# Substitutions in a minibinder against a soluble lytic murein transglycosylase from Negativicutes

The target is soluble lytic murein transglycosylase from Negativicutes; the sequence shown may be one domain of it.

Target sequence: MKRTTATALSCVILGWFYFAHLDDFVARQFVYPFDYRAEVMAAAEKEDVSPALVASVILAESKYRNTAESETGALGLMQLMPETARWIAEQVGHGNYTDRQLKEPATNIELGTWYLAHLLKDFNGDEVMALAAYNAGRGHVEAWLQENKWNGMVDTIPFPETRSYVKAVLQYQERYEALYGPDY

Starting binder sequence, the first parent sequence: MKEFIKKFIELITDPDGAEELGELIDEHTEYAEENIKNGAPKTEIEDLITFLQLMIFFYLLMVAQ

Here is the predicted structure of the unmutated complex.
Amino acid sequence: MKRTTATALSCVILGWFYFAHLDDFVARQFVYPFDYRAEVMAAAEKEDVSPALVASVILAESKYRNTAESETGALGLMQLMPETARWIAEQVGHGNYTDRQLKEPATNIELGTWYLAHLLKDFNGDEVMALAAYNAGRGHVEAWLQENKWNGMVDTIPFPETRSYVKAVLQYQERYEALYGPDY
Amino acid sequence: MKEFIKKFIELITDPDGAEELGELIDEHTEYAEENIKNGAPKTEIEDLITFLQLMIFFYLLMVAQ
Repeated sequence: MKRTTATALSCVILGWFYFAHLDDFVARQFVYPFDYRAEVMAAAEKEDVSPALVASVILAESKYRNTAESETGALGLMQLMPETARWIAEQVGHGNYTDRQLKEPATNIELGTWYLAHLLKDFNGDEVMALAAYNAGRGHVEAWLQENKWNGMVDTIPFPETRSYVKAVLQYQERYEALYGPDY
Repeated sequence: MKEFIKKFIELITDPDGAEELGELIDEHTEYAEENIKNGAPKTEIEDLITFLQLMIFFYLLMVAQ
């Protein structure tokens, strides 16, 4: 009787172990990749932002495809517009910057992470406002706030595309923290 | 890792894939040992081991037939 019960308990424990580990394995390999981990960790540390937030923006913007190009001309892992990237390069003293470098993971992550940190600072650490500005443009966010068309909450972001983007990034950030947090 | 996963899926759907799966397990074991020695992150090591266990499980099922 005790051996039959111990066998049944062992099967339940092994089944729980397999489901928990396999779920994390599938999530890390197929849903929440952490490609370019060294680049992300270095940039996030330099700019004092969460690596999970940077990884989440990369997932939302390009799904980790460093050759991604939007219809409007945004480039690379963090989907930077060339004009924005040139401005960032001037701010950080990135000598000899060229737009072609935006498809290179290290450069794109460096400039994109700086920009994300810059927006966070501009909005006093408010991730919702910074992410909205990253997607919709700082000018739109400032106008919404000045005109009382937005209360700063995710659900009331005026642009539907930007609202979906911010919701996705915040959800991704929670998952990246859970899946990769032990490594930090 | 993705190439290992792709090959694994091909081999478990092949009735004659067991011997080549055994070879893949050996190759993955060496890959995992190298990553452990090089100080890979804890979650990467966890995933390497989890995948190794999955491959061994299917290998044993296939050779038992």

The structures and the effects on binding described here are all computed, not measured, so experiments may show something different.

1. The first variant combines lysine 2 to tyrosine, threonine 43 to histidine and aspartate 47 to valine. It is predicted to bind far more weakly, so the parent sequence stays. In the parent, binder Lys2 only grazes target Gln29. Thr43, at the start of helix 3, hydrogen-bonds target Asp183, and Asp47, one turn on, forms a salt bridge with target Arg28 and a hydrogen bond with target Gln29. The model cannot place the variant with confidence, so its new contacts are unknown. A likely factor is that valine has no charge to offer Arg28, though three substitutions change together.

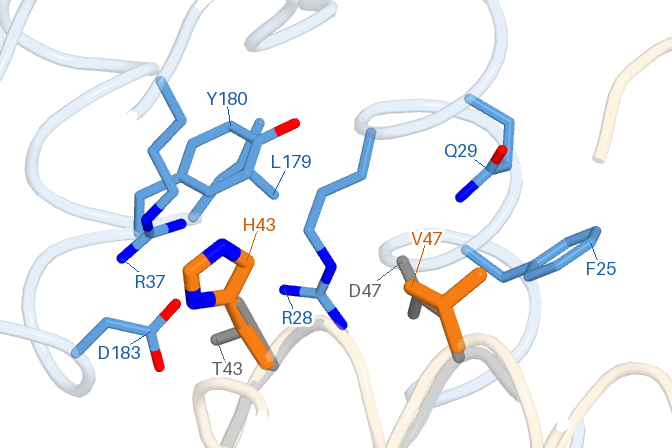
Close-up of threonine 43 to histidine and aspartate 47 to valine, laid onto the parent's pose, with the old side chains gray, the new ones orange and target residues including Arg28, Gln29 and Asp183 blue. Only one of the repeated predictions is pictured each time, with dashes for its possible hydrogen bonds; the text follows the consensus of the predictions, so the two can differ.

2. The next variant carries isoleucine 9 to phenylalanine, glutamate 34 to lysine and phenylalanine 51 to leucine. Predicted affinity increases, and this becomes the parent sequence. Binder residue 9, in helix 1, goes from no steady contact to a light touch on target Phe30. Residue 34, in helix 2, meets no target residue before or after. Leu51, in helix 3, still packs against target Phe25, as Phe51 did. Elsewhere, binder Gln53 gains packing on target Tyr18, while Thr50 loses target His21. The gain belongs to the set; nothing here separates the three.

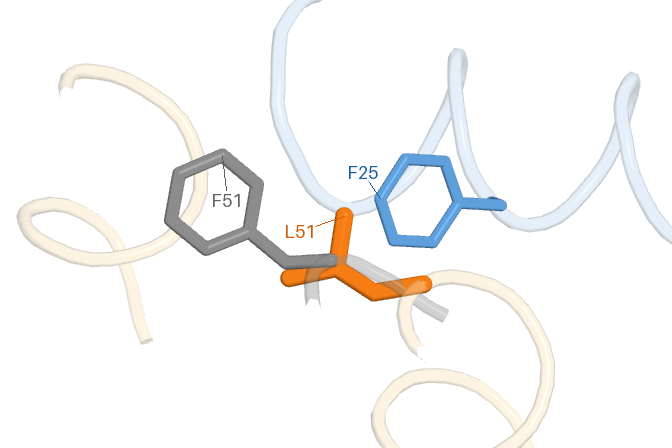
Close-up of phenylalanine 51 to leucine on the binder, with target Phe25.

3. This variant brings methionine 1 to histidine, lysine 2 to arginine and proline 41 to isoleucine. The predicted effect is strongly negative, and the parent sequence is kept. In the parent, binder Met1 lightly touches target Phe25 and Gln29, Lys2 now forms a salt bridge with target Asp35, and Pro41, in the loop before helix 3, packs on target Arg37 and Asp183. The variant has no reliable predicted placement. Arginine keeps the positive charge of lysine, so lost charge does not account for the result, and the contacts do not show which substitution is responsible.

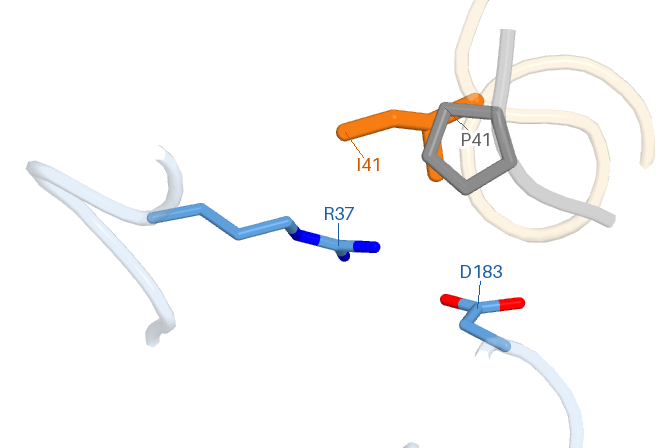
Close-up of proline 41 to isoleucine on the binder, laid onto the parent's pose, with target Arg37 and Asp183.

4. Here aspartate 47 to phenylalanine is paired with leucine 61 to isoleucine. The pair is expected to hurt binding badly, and the parent sequence does not change. Asp47 holds target Arg28 by a salt bridge, hydrogen-bonds target Gln29 and packs on target Phe25. Leu61, farther along helix 3, has no steady target contact. The model finds no trustworthy pose for the variant. Phenylalanine is large and uncharged, so it probably cannot replace the salt bridge, although the change at 61 is not tested separately.

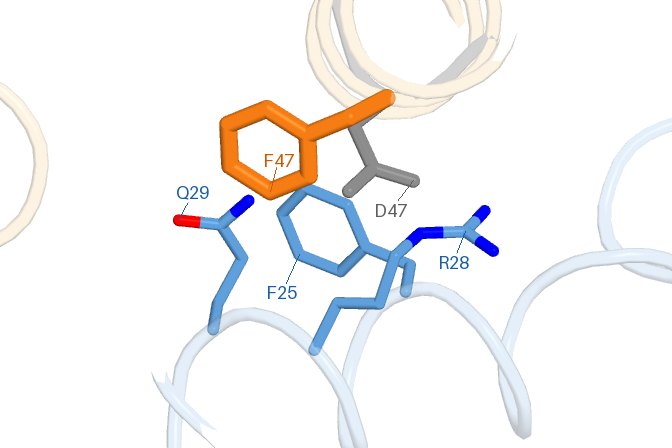
Close-up of aspartate 47 to phenylalanine on the binder, laid onto the parent's pose, with target Phe25, Arg28 and Gln29.

5. Two substitutions are made together: asparagine 35 to arginine in helix 2 and isoleucine 49 to threonine in helix 3. The variant is predicted to bind more tightly and becomes the parent sequence. Neither position has a steady target contact, before or after. The one recorded difference at the interface is a loss, the hydrogen bond between binder Glu46 and target His21. The contacts therefore do not explain the improvement, and it cannot be assigned to either substitution.

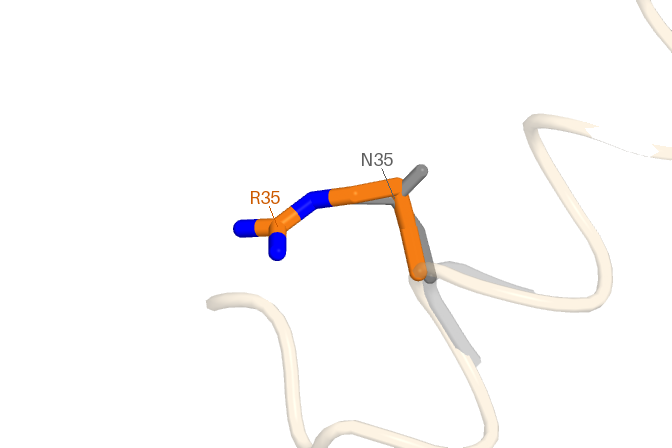
Close-up of asparagine 35 to arginine on the binder, where no target residue is close enough to be drawn.

6. Three neighbors in helix 3 change: glutamine 53 to glutamate, leucine 54 to asparagine and phenylalanine 57 to leucine. Predicted affinity decreases sharply, and the parent sequence stays. In the parent, Gln53 packs on target Tyr18, Leu54 reaches target Phe19, Leu22 and Phe25, and Phe57 packs on target Phe19. No dependable pose emerges for the variant. Putting polar asparagine among these greasy target residues plausibly contributes, but the three effects cannot be separated.

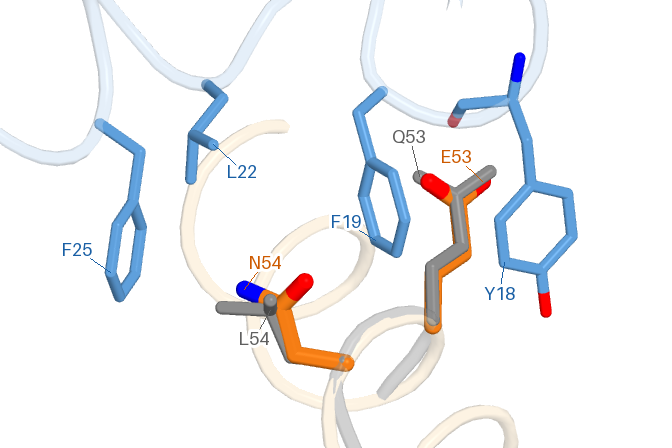
Close-up of glutamine 53 to glutamate and leucine 54 to asparagine on the binder, laid onto the parent's pose, with target Tyr18, Phe19, Leu22 and Phe25.

7. Glutamine 53 to leucine is made alone. It is predicted to impair binding, and the parent sequence is retained. Gln53 packs on target Tyr18; Leu53 packs on target Phe17 instead. Nearby, binder Glu46 no longer packs on target His21 or sits close to the like-charged target Asp24, and Thr50 loses target Leu22. The loss may reflect these neighboring contacts as much as the swap of one aromatic partner for another.

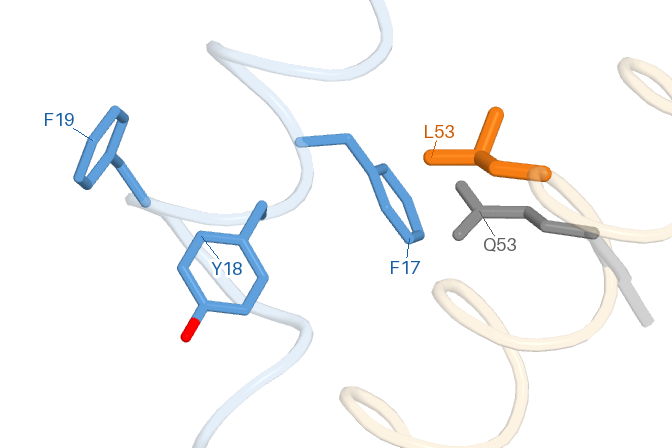
Close-up of glutamine 53 to leucine on the binder, with target Phe17, Tyr18 and Phe19.

8. This variant joins aspartate 47 to valine, glutamine 53 to tyrosine and phenylalanine 57 to valine. Binding is expected to suffer greatly, and the parent sequence remains. The parent's Asp47 pairs with target Arg28 and hydrogen-bonds target Gln29, Gln53 lies on target Tyr18, and Phe57 covers target Phe19. The variant's placement is too uncertain to read. Valine is uncharged at 47 and smaller than phenylalanine at 57, so both changes may cost contact, but their shares are unknown.

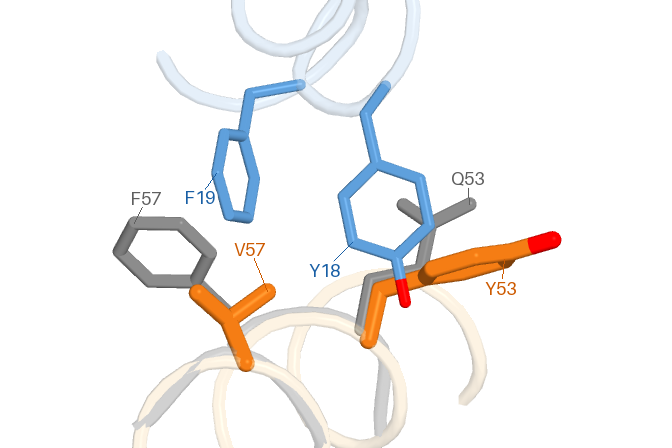
Close-up of glutamine 53 to tyrosine and phenylalanine 57 to valine on the binder, laid onto the parent's pose, with target Tyr18 and Phe19.

9. Lysine 2 to tyrosine returns, now with proline 41 to glutamine. The predicted effect is negative and large; the parent sequence stands. Tyr2 has no steady target contact, where Lys2 had a salt bridge with target Asp35. Gln41 still packs on target Asp183 but no longer on target Arg37. Binder Glu46 gains a hydrogen bond to target His21, which evidently does not compensate. Loss of the charge pair at Asp35 is a likely part of the cause.

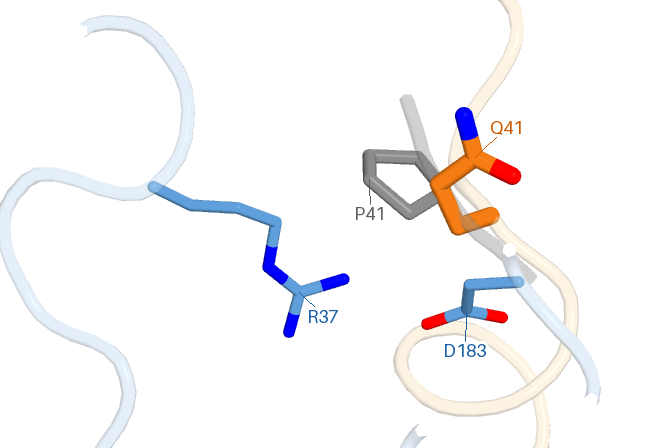
Close-up of proline 41 to glutamine on the binder, with target Arg37 and Asp183.

10. The substitutions are isoleucine 5 to tyrosine, proline 41 to serine and leucine 54 to isoleucine. Together they are predicted to weaken binding severely, so the parent sequence is unchanged. Tyr5, in helix 1, keeps target Gln29 and Phe30 but loses Phe25. Ser41 gains hydrogen bonds to target Arg37 and Asp183. Ile54 only grazes target Leu22, where Leu54 packed on Phe19, Leu22 and Phe25. Binder Met1 picks up packing on target Phe25. The lost hydrophobic contact at 54 probably outweighs the new polar contacts, though the set is not resolved.

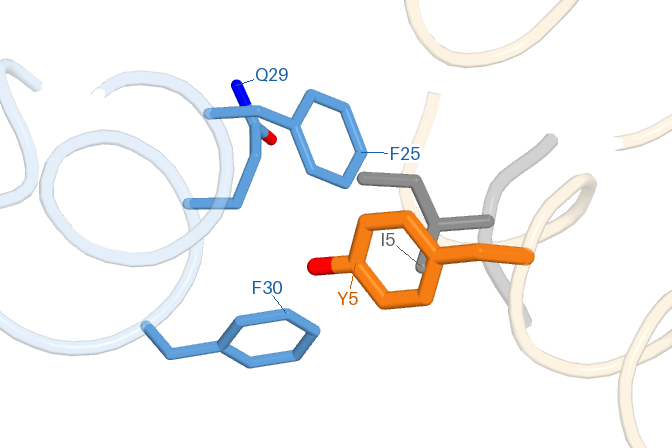
Close-up of isoleucine 5 to tyrosine on the binder, with target Phe25, Gln29 and Phe30.

11. Threonine 50 to valine is combined with phenylalanine 57 to tyrosine, both in helix 3. Predicted affinity falls by a large margin, and the parent sequence is kept. Val50 holds target Leu22 and Phe25 and adds His21, so its own contacts do not look worse. Tyr57, however, has no steady contact, whereas Phe57 packed on target Phe19. Binder Leu54 also loses target Leu22, while Glu46 gains a hydrogen bond to target His21. The added polarity of tyrosine may suit the spot beside Phe19 poorly.

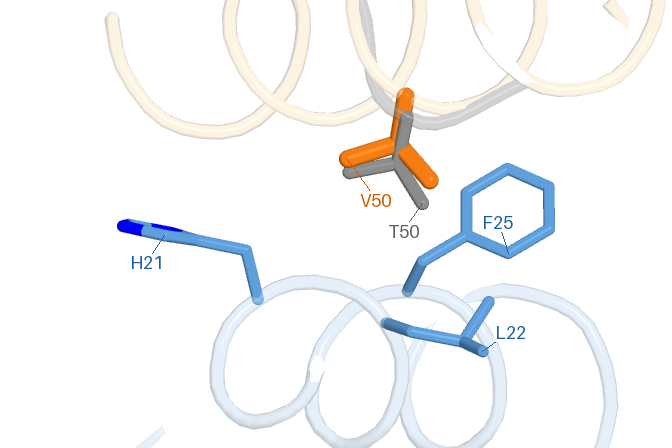
Close-up of threonine 50 to valine on the binder, with target His21, Leu22 and Phe25.

12. Phenylalanine 57 to asparagine is tested by itself. The variant is predicted to bind more weakly, and the parent sequence holds its place. Asn57 gives up the packing on target Phe19 and makes a hydrogen bond to target Tyr18. Binder Leu54 loses its contact with Phe19 as well. The likely reason is that a small polar side chain cannot replace an aromatic one against Phe19, even with a hydrogen bond in exchange.

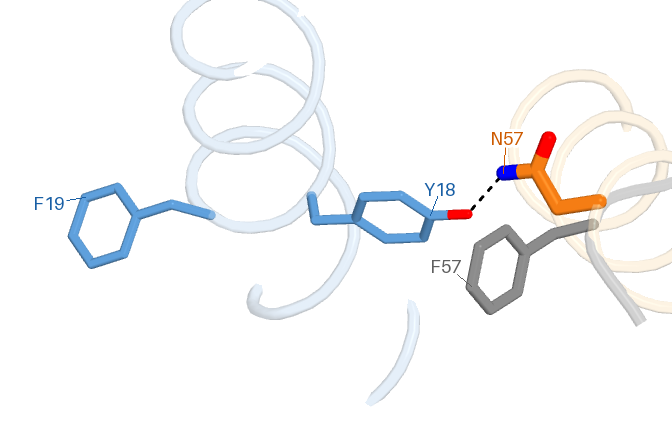
Close-up of phenylalanine 57 to asparagine on the binder, with target Tyr18 and Phe19.

13. Lysine 2 to tyrosine is now the only substitution. It is expected to hurt binding, and the parent sequence stays. The salt bridge between binder Lys2 and target Asp35 disappears, and Tyr2 finds no steady contact to replace it. Binder Glu46 gains a hydrogen bond to target His21. The result fits the loss of a positive charge facing a negative one.

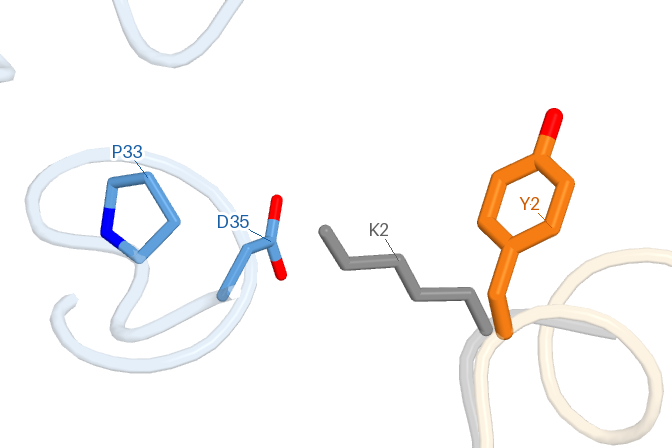
Close-up of lysine 2 to tyrosine on the binder, with target Pro33 and Asp35.

14. Threonine 43 to aspartate is also made alone. It is predicted to improve binding and becomes the parent sequence. Thr43 hydrogen-bonds target Asp183 through both side chain and backbone. Asp43 gives these up, keeps its packing on target Arg28, adds Tyr180 and forms a salt bridge with target Arg37. Binder Pro41 and Lys42 also lose their contacts with Asp183, while Glu46 gains a hydrogen bond to target His21. The new opposite-charge pair with Arg37 is the likeliest source of the gain.

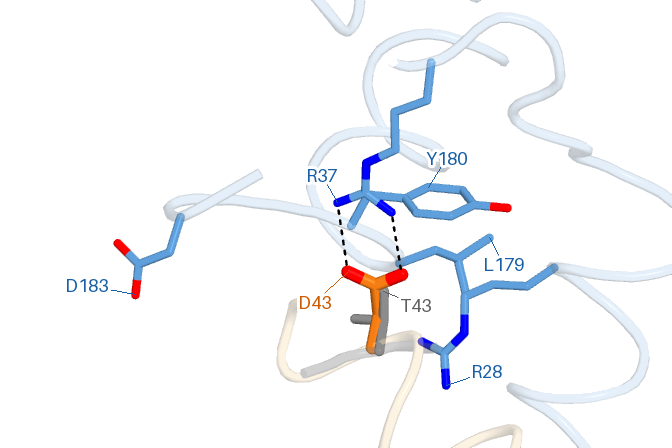
Close-up of threonine 43 to aspartate on the binder, with target Arg28, Arg37, Tyr180 and Asp183.

15. Three earlier substitutions are reversed: phenylalanine 9 to isoleucine, aspartate 43 to threonine and leucine 51 to phenylalanine. Binding is predicted to be much weaker, and the parent sequence remains. The binder's pose shifts. Thr43 trades the salt bridge with target Arg37 for hydrogen bonds to Asp183, Ile9 loses its light touch on target Phe30, and Phe51 still packs on target Phe25. Lys2 leaves target Asp35 for the backbone of Gln29, and Gln53 loses target Tyr18. Losing two salt bridges probably matters, but the shift blurs the part played by each substitution.

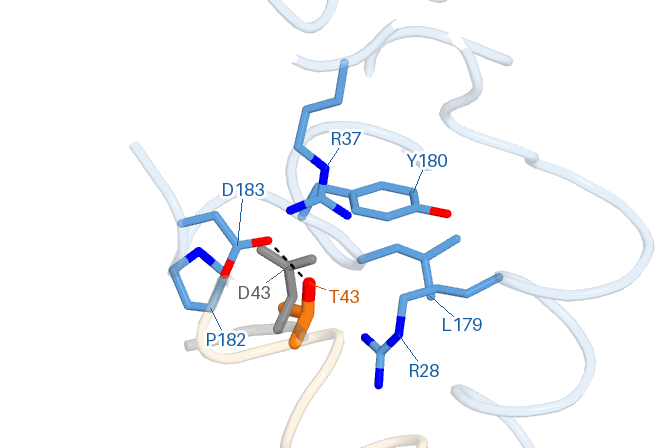
Close-up of aspartate 43 to threonine on the binder, with target Arg28, Arg37, Tyr180 and Asp183.

16. Aspartate 43 to threonine appears again, with leucine 54 to isoleucine and alanine 64 to leucine. The predicted effect is negative, and the parent sequence is retained. Thr43 recovers its hydrogen bonds to target Asp183 but loses the salt bridge with Arg37. Ile54 keeps target Phe19 and Phe25 but not Leu22, and residue 64 has no steady target contact either way. Binder Met1, Pro41 and Lys42 all gain contacts. Even so, the lost charge pair at 43 may weigh more.

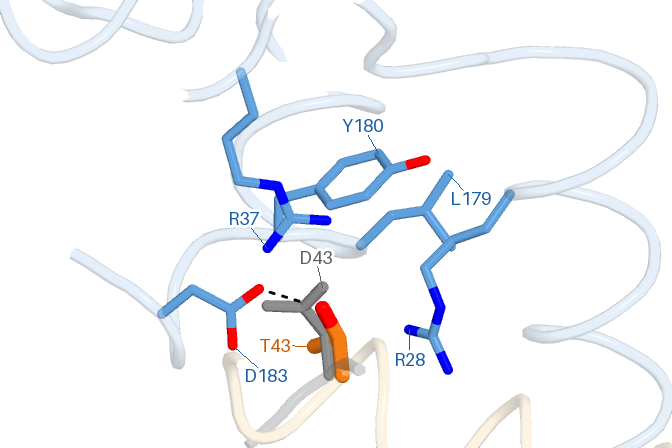
Close-up of aspartate 43 to threonine on the binder in this second combination, with target Arg28, Arg37, Tyr180 and Asp183.

17. This variant has aspartate 43 to glutamine, aspartate 47 to glutamine and glutamine 53 to methionine. It is predicted to bind far more weakly, and the parent sequence is not replaced. Asp43 pairs with target Arg37, Asp47 pairs with target Arg28, and Gln53 packs on target Tyr18 while its backbone hydrogen-bonds the same residue. The model settles on no convincing pose for the variant. Glutamine is polar but neutral, so both salt bridges are probably lost; the contribution at 53 stays unclear.

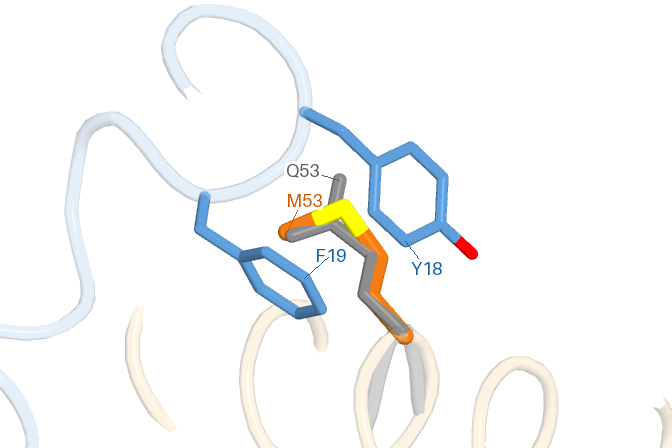
Close-up of glutamine 53 to methionine on the binder, laid onto the parent's pose, with target Tyr18 and Phe19.

The best sequence overall is the one that threonine 43 to aspartate produces. It is predicted to bind far more tightly than the starting sequence.

Final binder sequence: MKEFIKKFFELITDPDGAEELGELIDEHTEYAEKRIKNGAPKDEIEDLTTLLQLMIFFYLLMVAQ

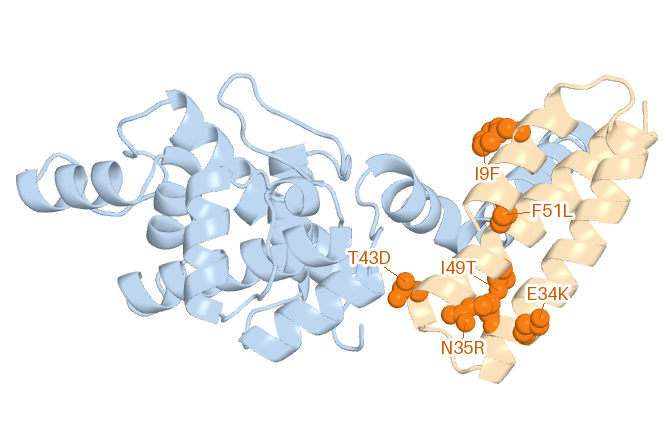
The whole final complex, with the target pale blue, the binder pale orange and the side chains that differ from the start shown as orange spheres.

What this target wants, as far as the predictions go, is a binder that matches its charges at the edges and covers its greasy residues in between. Target Arg28 and Arg37 favor acids. Aspartate at binder position 43 is predicted to beat threonine when tested alone. Every variant that replaces Asp47 does far worse, though always alongside other substitutions. Glu46 also pairs with Arg28 and is never varied. Near target Asp35, position 2 favors lysine: tyrosine alone is predicted to hurt, while arginine is tried only in company and remains open.

Along helix 3, target Phe19, Leu22 and Phe25 favor hydrophobic side chains. Phenylalanine suits position 57; asparagine alone weakens predicted binding, and leucine, valine and tyrosine appear only in losing combinations. Leucine looks best at 54, with asparagine and isoleucine untested alone. At 51, leucine and phenylalanine both reach Phe25, and their ranking is unsettled. Glutamine is the safer choice at 53, since leucine alone is predicted to hurt.

Proline at 41, isoleucine at 5 and threonine at 50 are sensibly kept, though their replacements are never isolated. The changes at 34, 35 and 49 come with predicted gains that contacts do not explain, so they offer no clear rule. The predictions favor avoiding neutral side chains opposite the arginines, polar ones against Phe19, and trades of established packing for a single new hydrogen bond.